The target, a DUF4325 domain-containing protein from Priestia: MDVTQVKEMIIKEQISVISGSTIEKFGCSKIHITEEAIKNTGLKAVVIDCAFFNSGYSIIKSIIETQERDTLIFNNLFQLNTKKAVETFINFIEKCKFKIVFLNPKERTIHTAIEEFLNKFPSTDFSLSH

The starting binder, a nanobody: QVQLVESGGGLVRTGGSLRLSCAASGSISGIGVFKWYRQAPGLQREWIATIVEFVDNEYASSVEGRFTGSRENEETVYLYLNNLEPEDTAVYYCEVRILGLLPTYWGQGTQVTVSS

Backbone model:
């Protein structure tokens, strides 16, 4: 698996988006691709399931206490499905200093505000045709 | 570069109240994690409160219910000290760290003295 383009984007950009066209493969493959891409880069990453934003601010508290991590990988963006969760998420991302990777499942509907927000950032569509 | 200035300390009677202020003189470009500490003579510095956007404030058990933190804006937080006791006599310090960055910044402290 050649992850060179994904690796270069993640290293270069503060916020980047990795998209895929196959839901079953994308969920598993995007995380695996991202982990392979940052392997041996020195980045200290953690995968964050966006479902946790629906339980109030508990995931943000966990992030606040993750002092040794420098990179956040957000998975399952479709879970951000209330106005409050979307607004809190966007406000947090705009203010934080972490390196951010968004895993965007192109074949799943995500909240329009999240979709518009992601369009602001560099992205690559990693499908198996690469 | 962030510089912190604490203010609002002073002499107060037992049962009295004070409002401490912690103000950053530079812009906090990010999410500031503000912490209050205190150090009484001859004792170790003690964490007493954490104030940060997006989560409820946290307090040490020794002050919970009596002290309340608030955030005015990105650069300024307060600590309201209520029902003060002589044991609360200490220099109160503010610390800030920008979430996701390593450096921390400290103020010089403000003296709180509670008389009988």

The site centred on two target helices and their adjoining loops, where hydrophobic Ile64, Phe92 and Phe98 lay among Lys61, Lys95 and Lys97. All three nanobody CDR loops made contact. Numbering runs sequentially along each chain, and every substitution belongs to the binder. All structures and changes in binding were predicted by computer, and none was checked experimentally.

The first mutant changed Arg97 to Thr and Leu101 to Ala in CDR3. Arg97 had hydrogen-bonded to the target's Ile64 backbone and touched Gln67, while Leu101 lay against target Lys97. The pair ranked worse than the start. No reliable pose emerged, but the shorter side chains may have failed to reach these partners.

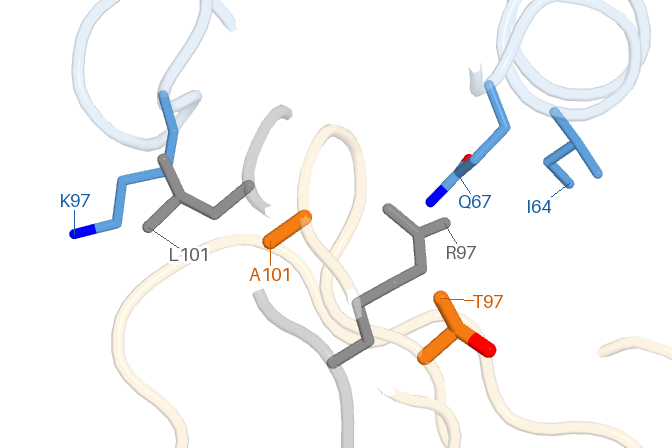
Arg97 to Thr and Leu101 to Ala, with old side chains gray, new ones orange, and target Ile64, Gln67 and Lys97 blue. The close-ups each come from a single predicted structure, whose polar contacts are dashed; the text goes by what most predictions agree on, which may be fewer bonds.

Next came Gly30 to Ser in CDR1 and Phe54 to Tyr in CDR2. Gly30 had grazed target Lys95 and Lys97, and Phe54 rested on Ile60, Thr88, Asn91 and Phe92. The modelled interface deteriorated sharply, leaving the placement uncertain. An added hydroxyl may have suited that largely nonpolar patch poorly.

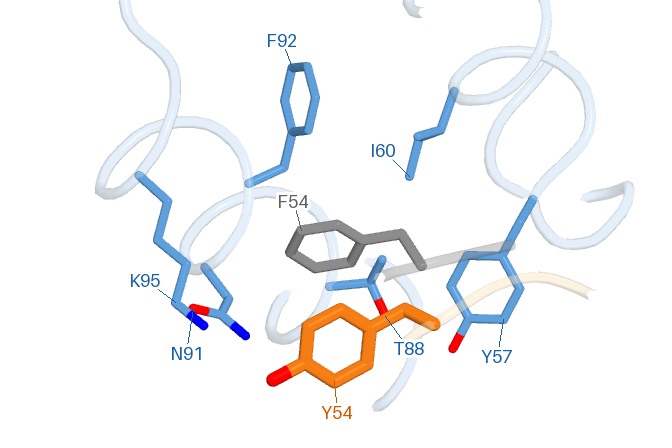
Phe54 to Tyr, overlaid on the earlier pose near target Ile60, Asn91 and Phe92.

Arg97 to Ala was paired with Gly100 to Phe, replacing the hydrogen-bond donor to target Ile64 and a CDR3 glycine that skimmed target Phe98. This was expected to hurt greatly. The contacts were unresolved, though a lost bond or a crowded loop could have been responsible.

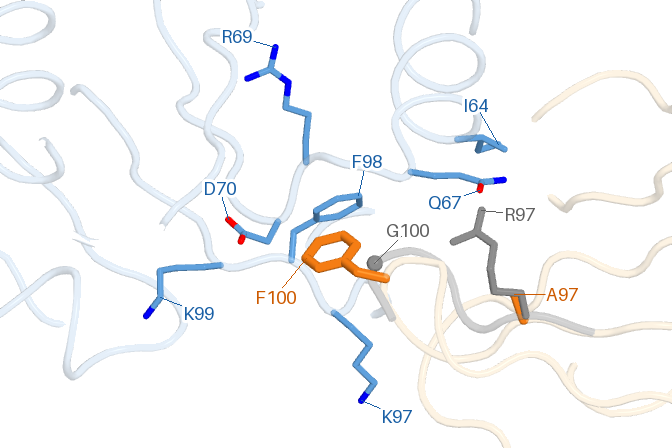
Arg97 to Ala and Gly100 to Phe on the earlier pose, near target Ile64 and Phe98.

Gly30 to Gln, beside target Lys95 and Lys97, accompanied Val55 to Trp in CDR2, where valine had touched target Ile60 and Lys61. The mutant ranked far worse and could not be placed confidently. Either larger residue may have lacked room.

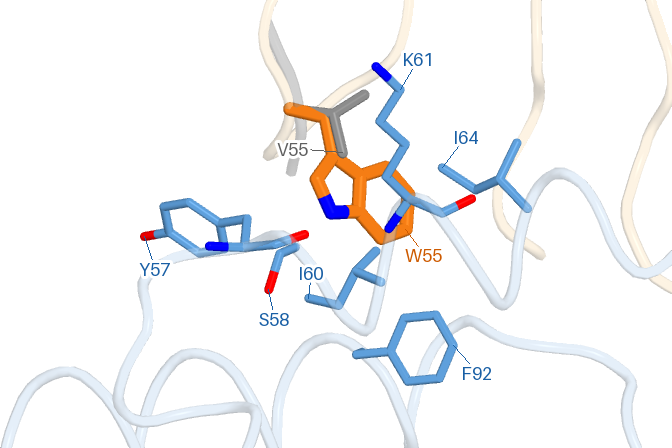
Val55 to Trp on the earlier pose, near target Tyr57, Ile60 and Lys61.

Gly30 to Gln appeared again with Leu99 to Val, at a CDR3 position touching target Ile64 and Phe98. These were predicted to destabilize the complex strongly, with no dependable pose. Valine perhaps fell short of the hydrophobic surface, although every mutant replacing Gly30 also fared badly.

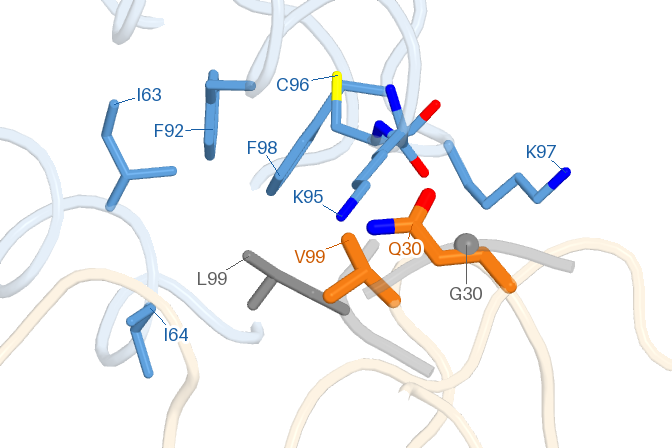
Leu99 to Val and Gly30 to Gln on the earlier pose, near target Ile64, Lys95 and Phe98.

Another mutant combined Ile31 to Leu in CDR1 with Leu101 to Ser. Ile31 had contacted target Phe92, Lys95 and Cys96, and Leu101 had met Lys97. It ranked far better and became the best design so far.

Leu31 kept the Phe92 and Lys95 contacts and formed a backbone-to-backbone hydrogen bond with Lys95, while Ser101 scarcely reached Lys97. In CDR2, Phe54 gained contact with target Lys95, Val55 with Tyr57, and Asp56 made a backbone hydrogen bond to Tyr57. Binder Ser29 lost a hydrogen bond to Lys97, and Glu53 its packing on Lys95. Leucine's different branching may have let the loops settle more favorably, but neither substitution was tested alone.

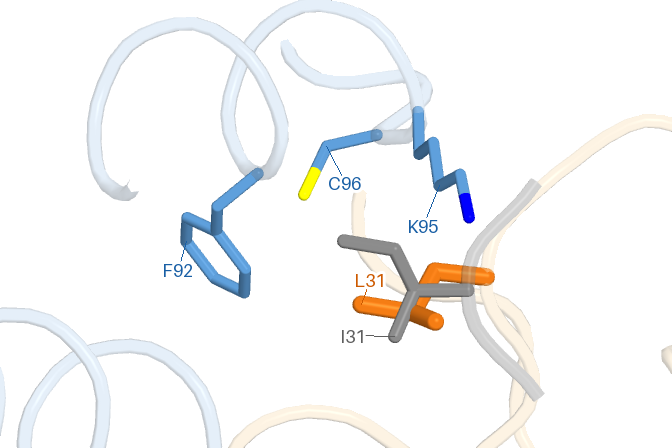
Ile31 to Leu beside target Phe92, Lys95 and Cys96.

With both carried forward, Glu53 to Pro and Leu99 to Ile followed. Glu53 in CDR2 had formed a salt bridge with target Lys95. Leu99 now nestled among target Ile64, Phe92, Cys96 and Phe98, its backbone bonded to that of Lys97. The predicted interface deteriorated severely and its geometry was uncertain. Proline's lack of charge or isoleucine's branching near the backbone could explain this.

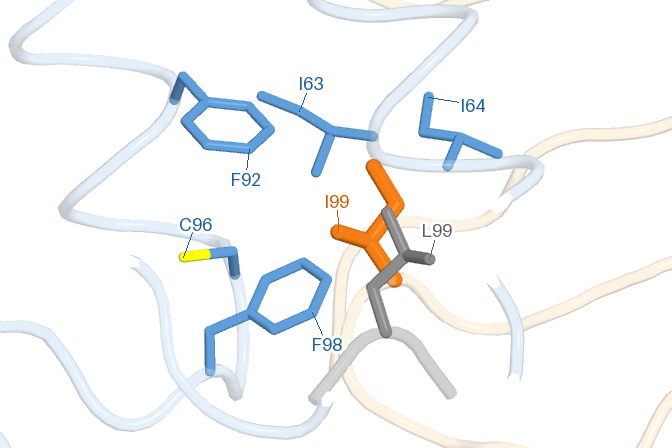
Leu99 to Ile among target Ile64, Phe92, Cys96 and Phe98.

Phe34 to Trp in CDR1 came with Ser101 to Leu. Phe34 had made no steady target contact, and Ser101 only brushed Lys97. The pair was expected to help, and both substitutions joined the best design so far. The restored Leu101 lay against target Lys97, plausibly along its nonpolar stem. Trp34 also lacked steady contact, so any contribution from it was probably indirect.

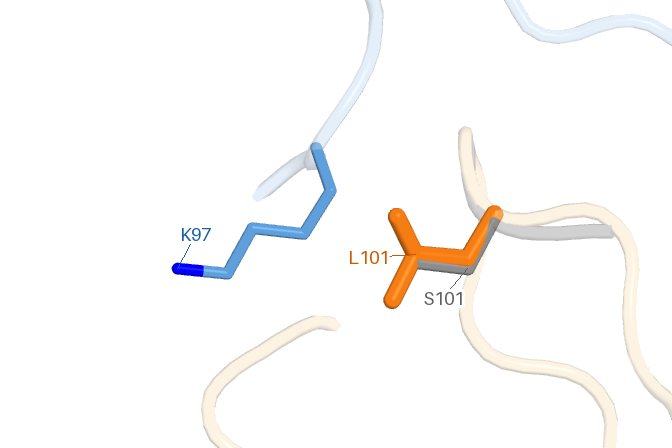
Ser101 to Leu beside target Lys97.

On that background, Leu31 to Tyr and Leu101 to Arg replaced the leucines touching target Phe92, Lys95 and Lys97. The mutant ranked far worse, without a trustworthy pose. Tyrosine may have been too bulky, and arginine may have been repelled by Lys97.

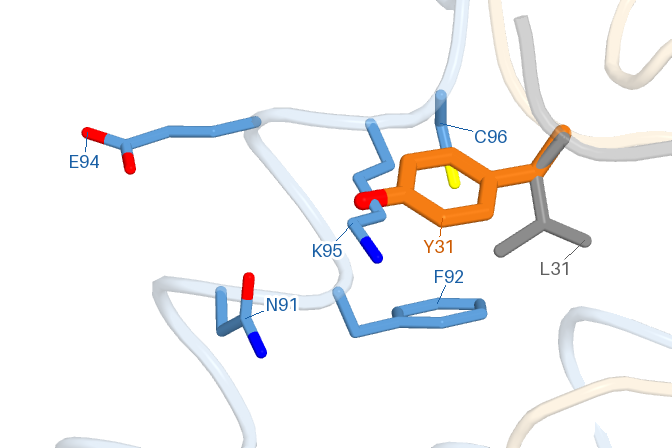
Leu31 to Tyr on the earlier pose, near target Phe92 and Lys95.

Ile98 to Tyr and Leu99 to Phe altered CDR3 neighbors that had contacted target Lys97 and the hydrophobic patch around Phe92, respectively. Strong destabilization was predicted. The arrangement stayed unclear, but adjacent aromatic rings may have overfilled the space.

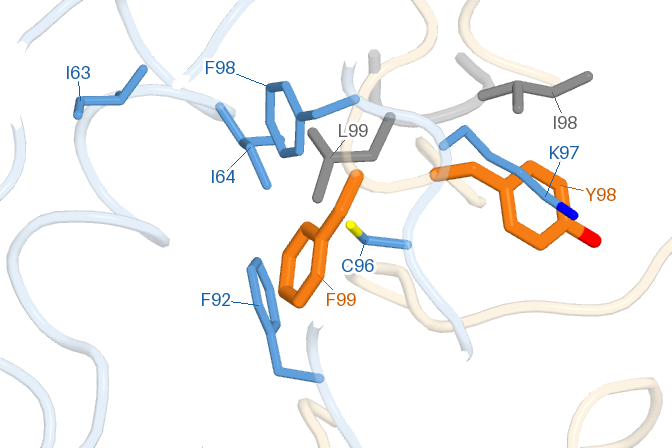
Ile98 to Tyr and Leu99 to Phe near target Phe92, Lys97 and Phe98.

The next pair was Val33 to Phe in CDR1 and Leu102 to Pro in CDR3. Val33 had touched target Ile64, while Leu102 lay across Lys44, Glu68, Arg69 and Asp70. These were expected to hurt substantially, and no convincing pose formed. Phenylalanine might have crowded Ile64, or proline distorted the loop.

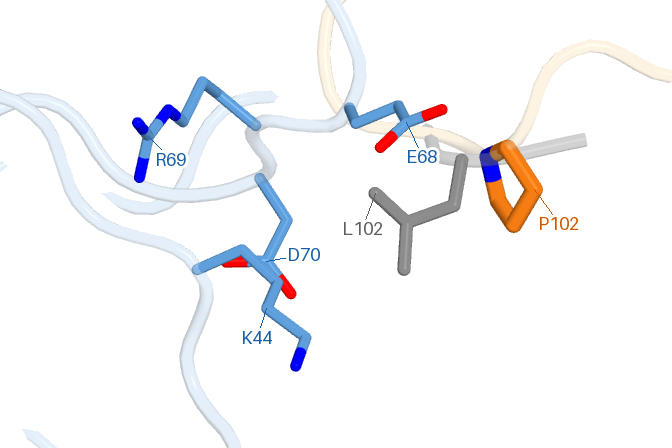
Leu102 to Pro on the earlier pose, near target Lys44, Glu68, Arg69 and Asp70.

Val52 to Ile, at a CDR2 contact with target Ile64, was combined with Leu102 to Phe, at the contact with Lys44 and Glu68 through Asp70. The ranking fell steeply. Ile52 still touched Ile64, but Phe102 retained only Glu68. Binder Leu99 lost target Cys96, and framework Arg71 approached the like-charged target Lys95. A poorly fitting ring may have shifted the nanobody.

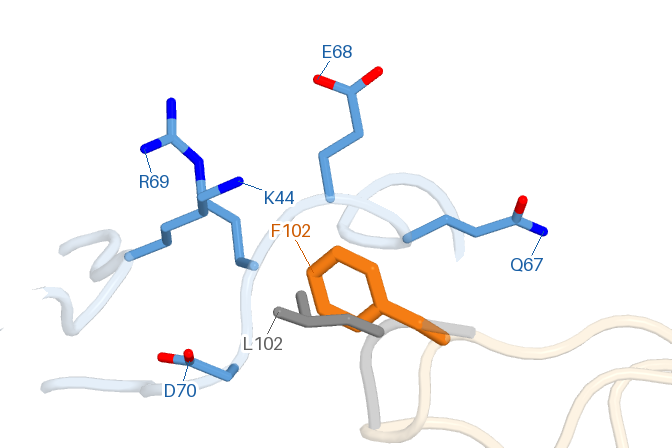
Leu102 to Phe beside target Lys44, Glu68, Arg69 and Asp70.

Phe54 to Val and Gly100 to Ser came next. Phe54 had leaned on target Asn91, Phe92 and Lys95, while Gly100 skirted Arg69, Asp70, Lys97 and Phe98. The modelled interface deteriorated greatly, with no secure placement. Loss of the ring's broad surface or of glycine's flexibility was a plausible cause.

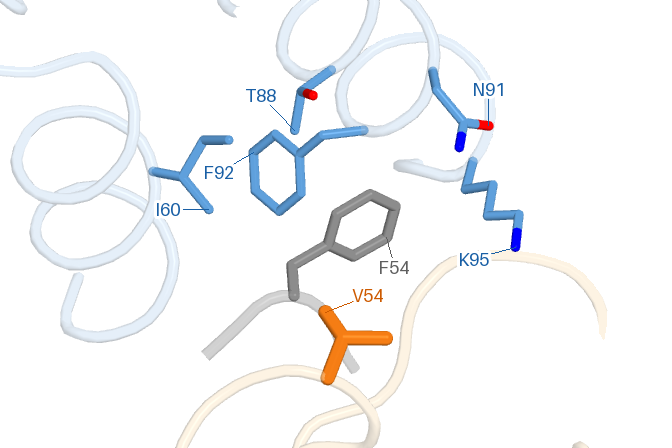
Phe54 to Val on the earlier pose, near target Asn91, Phe92 and Lys95.

Ser29 to Glu changed a CDR1 residue with a backbone hydrogen bond to target Lys97, and Gly100 to Tyr enlarged the same lightly touching glycine. This mutant ranked far worse. Tyr100 packed against target Lys97 and Phe98, and framework Glu74 gained a salt bridge to Lys95. However, Glu29 hardly reached Lys97, binder Leu99 lost its Cys96 contact and backbone bond to Lys97, and Leu101 lost its packing. The new contacts apparently displaced more valuable ones.

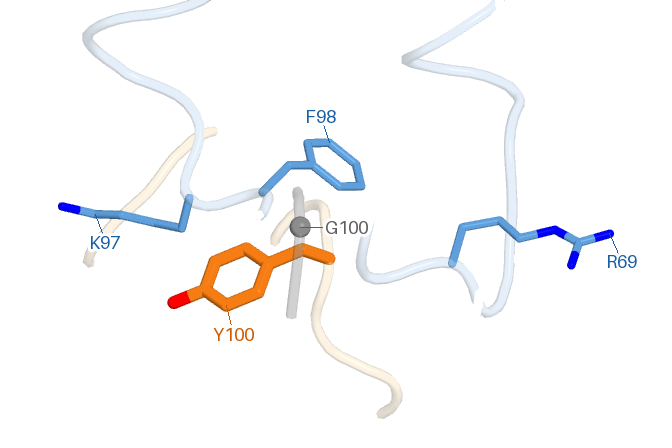
Gly100 to Tyr beside target Arg69, Lys97 and Phe98.

Val55 to Tyr was tried with Leu101 to Arg. Val55 had contacted target Tyr57, Lys61 and Ile64, and Leu101 had rested on Lys97. They were predicted to destabilize the complex severely. With the pose unresolved, crowding at position 55 and charge repulsion at 101 remained conjectures.

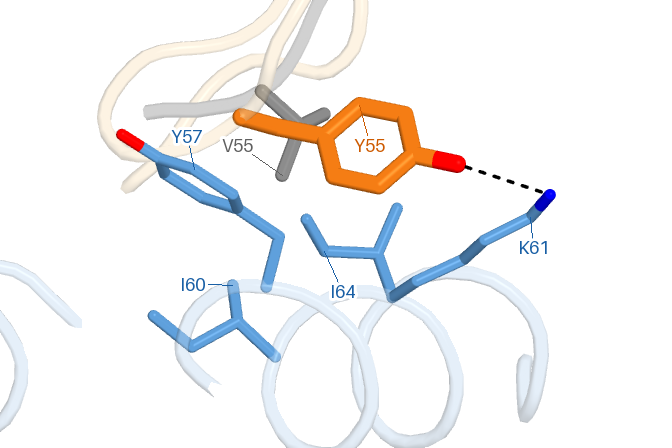
Val55 to Tyr near target Tyr57, Lys61 and Ile64.

Ser29 to Tyr and Leu99 to Glu altered two residues with backbone hydrogen bonds to target Lys97. The pair ranked much worse and yielded no reliable structure. Putting a charge into the hydrophobic patch occupied by Leu99 was probably costly.

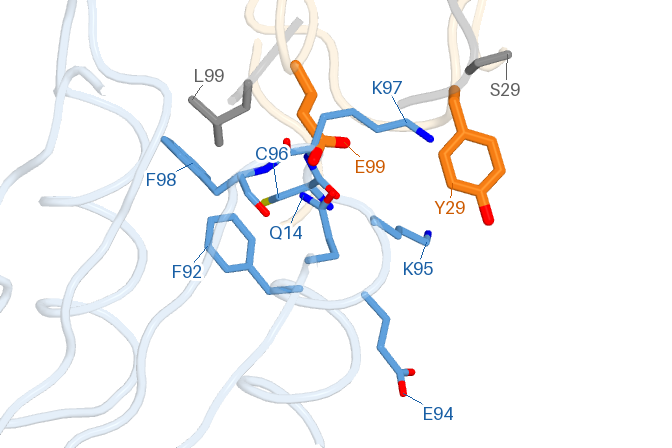
Leu99 to Glu and Ser29 to Tyr on the earlier pose, near target Phe92, Lys97 and Phe98.

Val33 to Ile and Lys35 to Arg changed CDR1, where Val33 had packed against target Ile64 and Lys35 grazed Gln67. The modelled interface deteriorated sharply. Ile33 kept the Ile64 contact and Arg35 just reached that residue, but binder Arg97 lost its bond to the Ile64 backbone and Leu102 lost target Lys44. Even modest extra bulk here may have displaced CDR3.

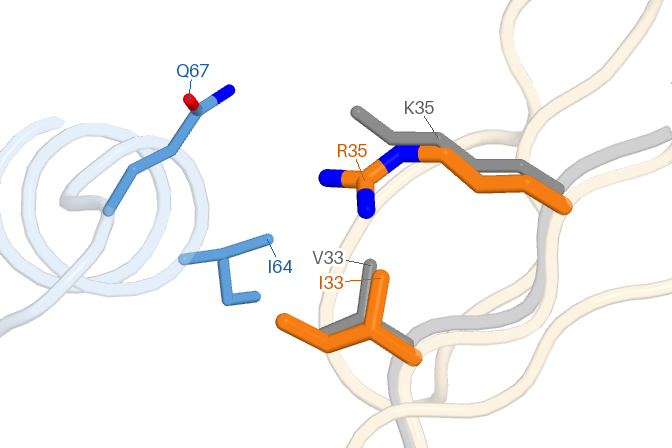
Val33 to Ile and Lys35 to Arg near target Ile64 and Gln67.

The best design overall ranked far better than the start and had a confidently predicted interface. It carried Ile31 to Leu and Phe34 to Trp, with position 101 returned to leucine.

Its sequence: QVQLVESGGGLVRTGGSLRLSCAASGSISGLGVWKWYRQAPGLQREWIATIVEFVDNEYASSVEGRFTGSRENEETVYLYLNNLEPEDTAVYYCEVRILGLLPTYWGQGTQVTVSS

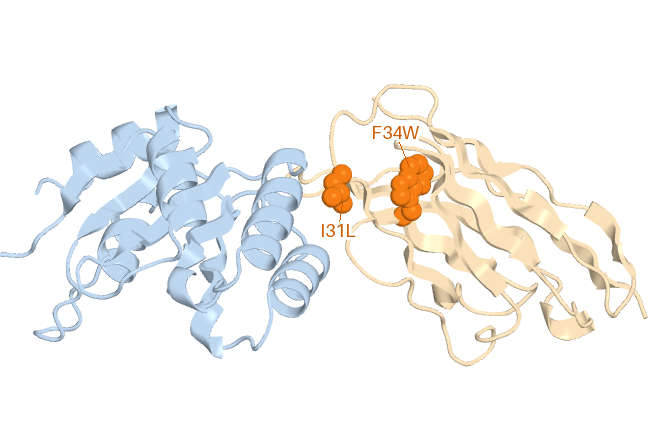
The final complex, with the target pale blue, the binder pale orange, and the substituted Leu31 and Trp34 side chains as orange spheres.

For this target, the predictions favored closely fitted hydrophobic side chains: Leu31 against target Phe92 and Lys95, Leu99 among Ile64, Phe92, Cys96 and Phe98, and aromatic Phe54 beside Asn91 and Phe92. Small valines at binder positions 33, 52 and 55 suited the space around Ile64, while Ile98 and Leu101 covered Lys97 and Leu102 met the loop from Glu68 to Asp70. Polar support came from backbone hydrogen bonds at binder positions 29, 31, 56 and 99, from Arg97 reaching the target backbone, and from Glu53 and Glu58 pairing with target Lys95 and Lys61.

The predictions disfavored mutants that enlarged those valines, replaced Gly30, Gly100, Phe54, Arg97, Leu99 or Leu102, or put arginine at position 101 beside target Lys97. Because substitutions came in pairs, each of these single-position preferences remains an inference.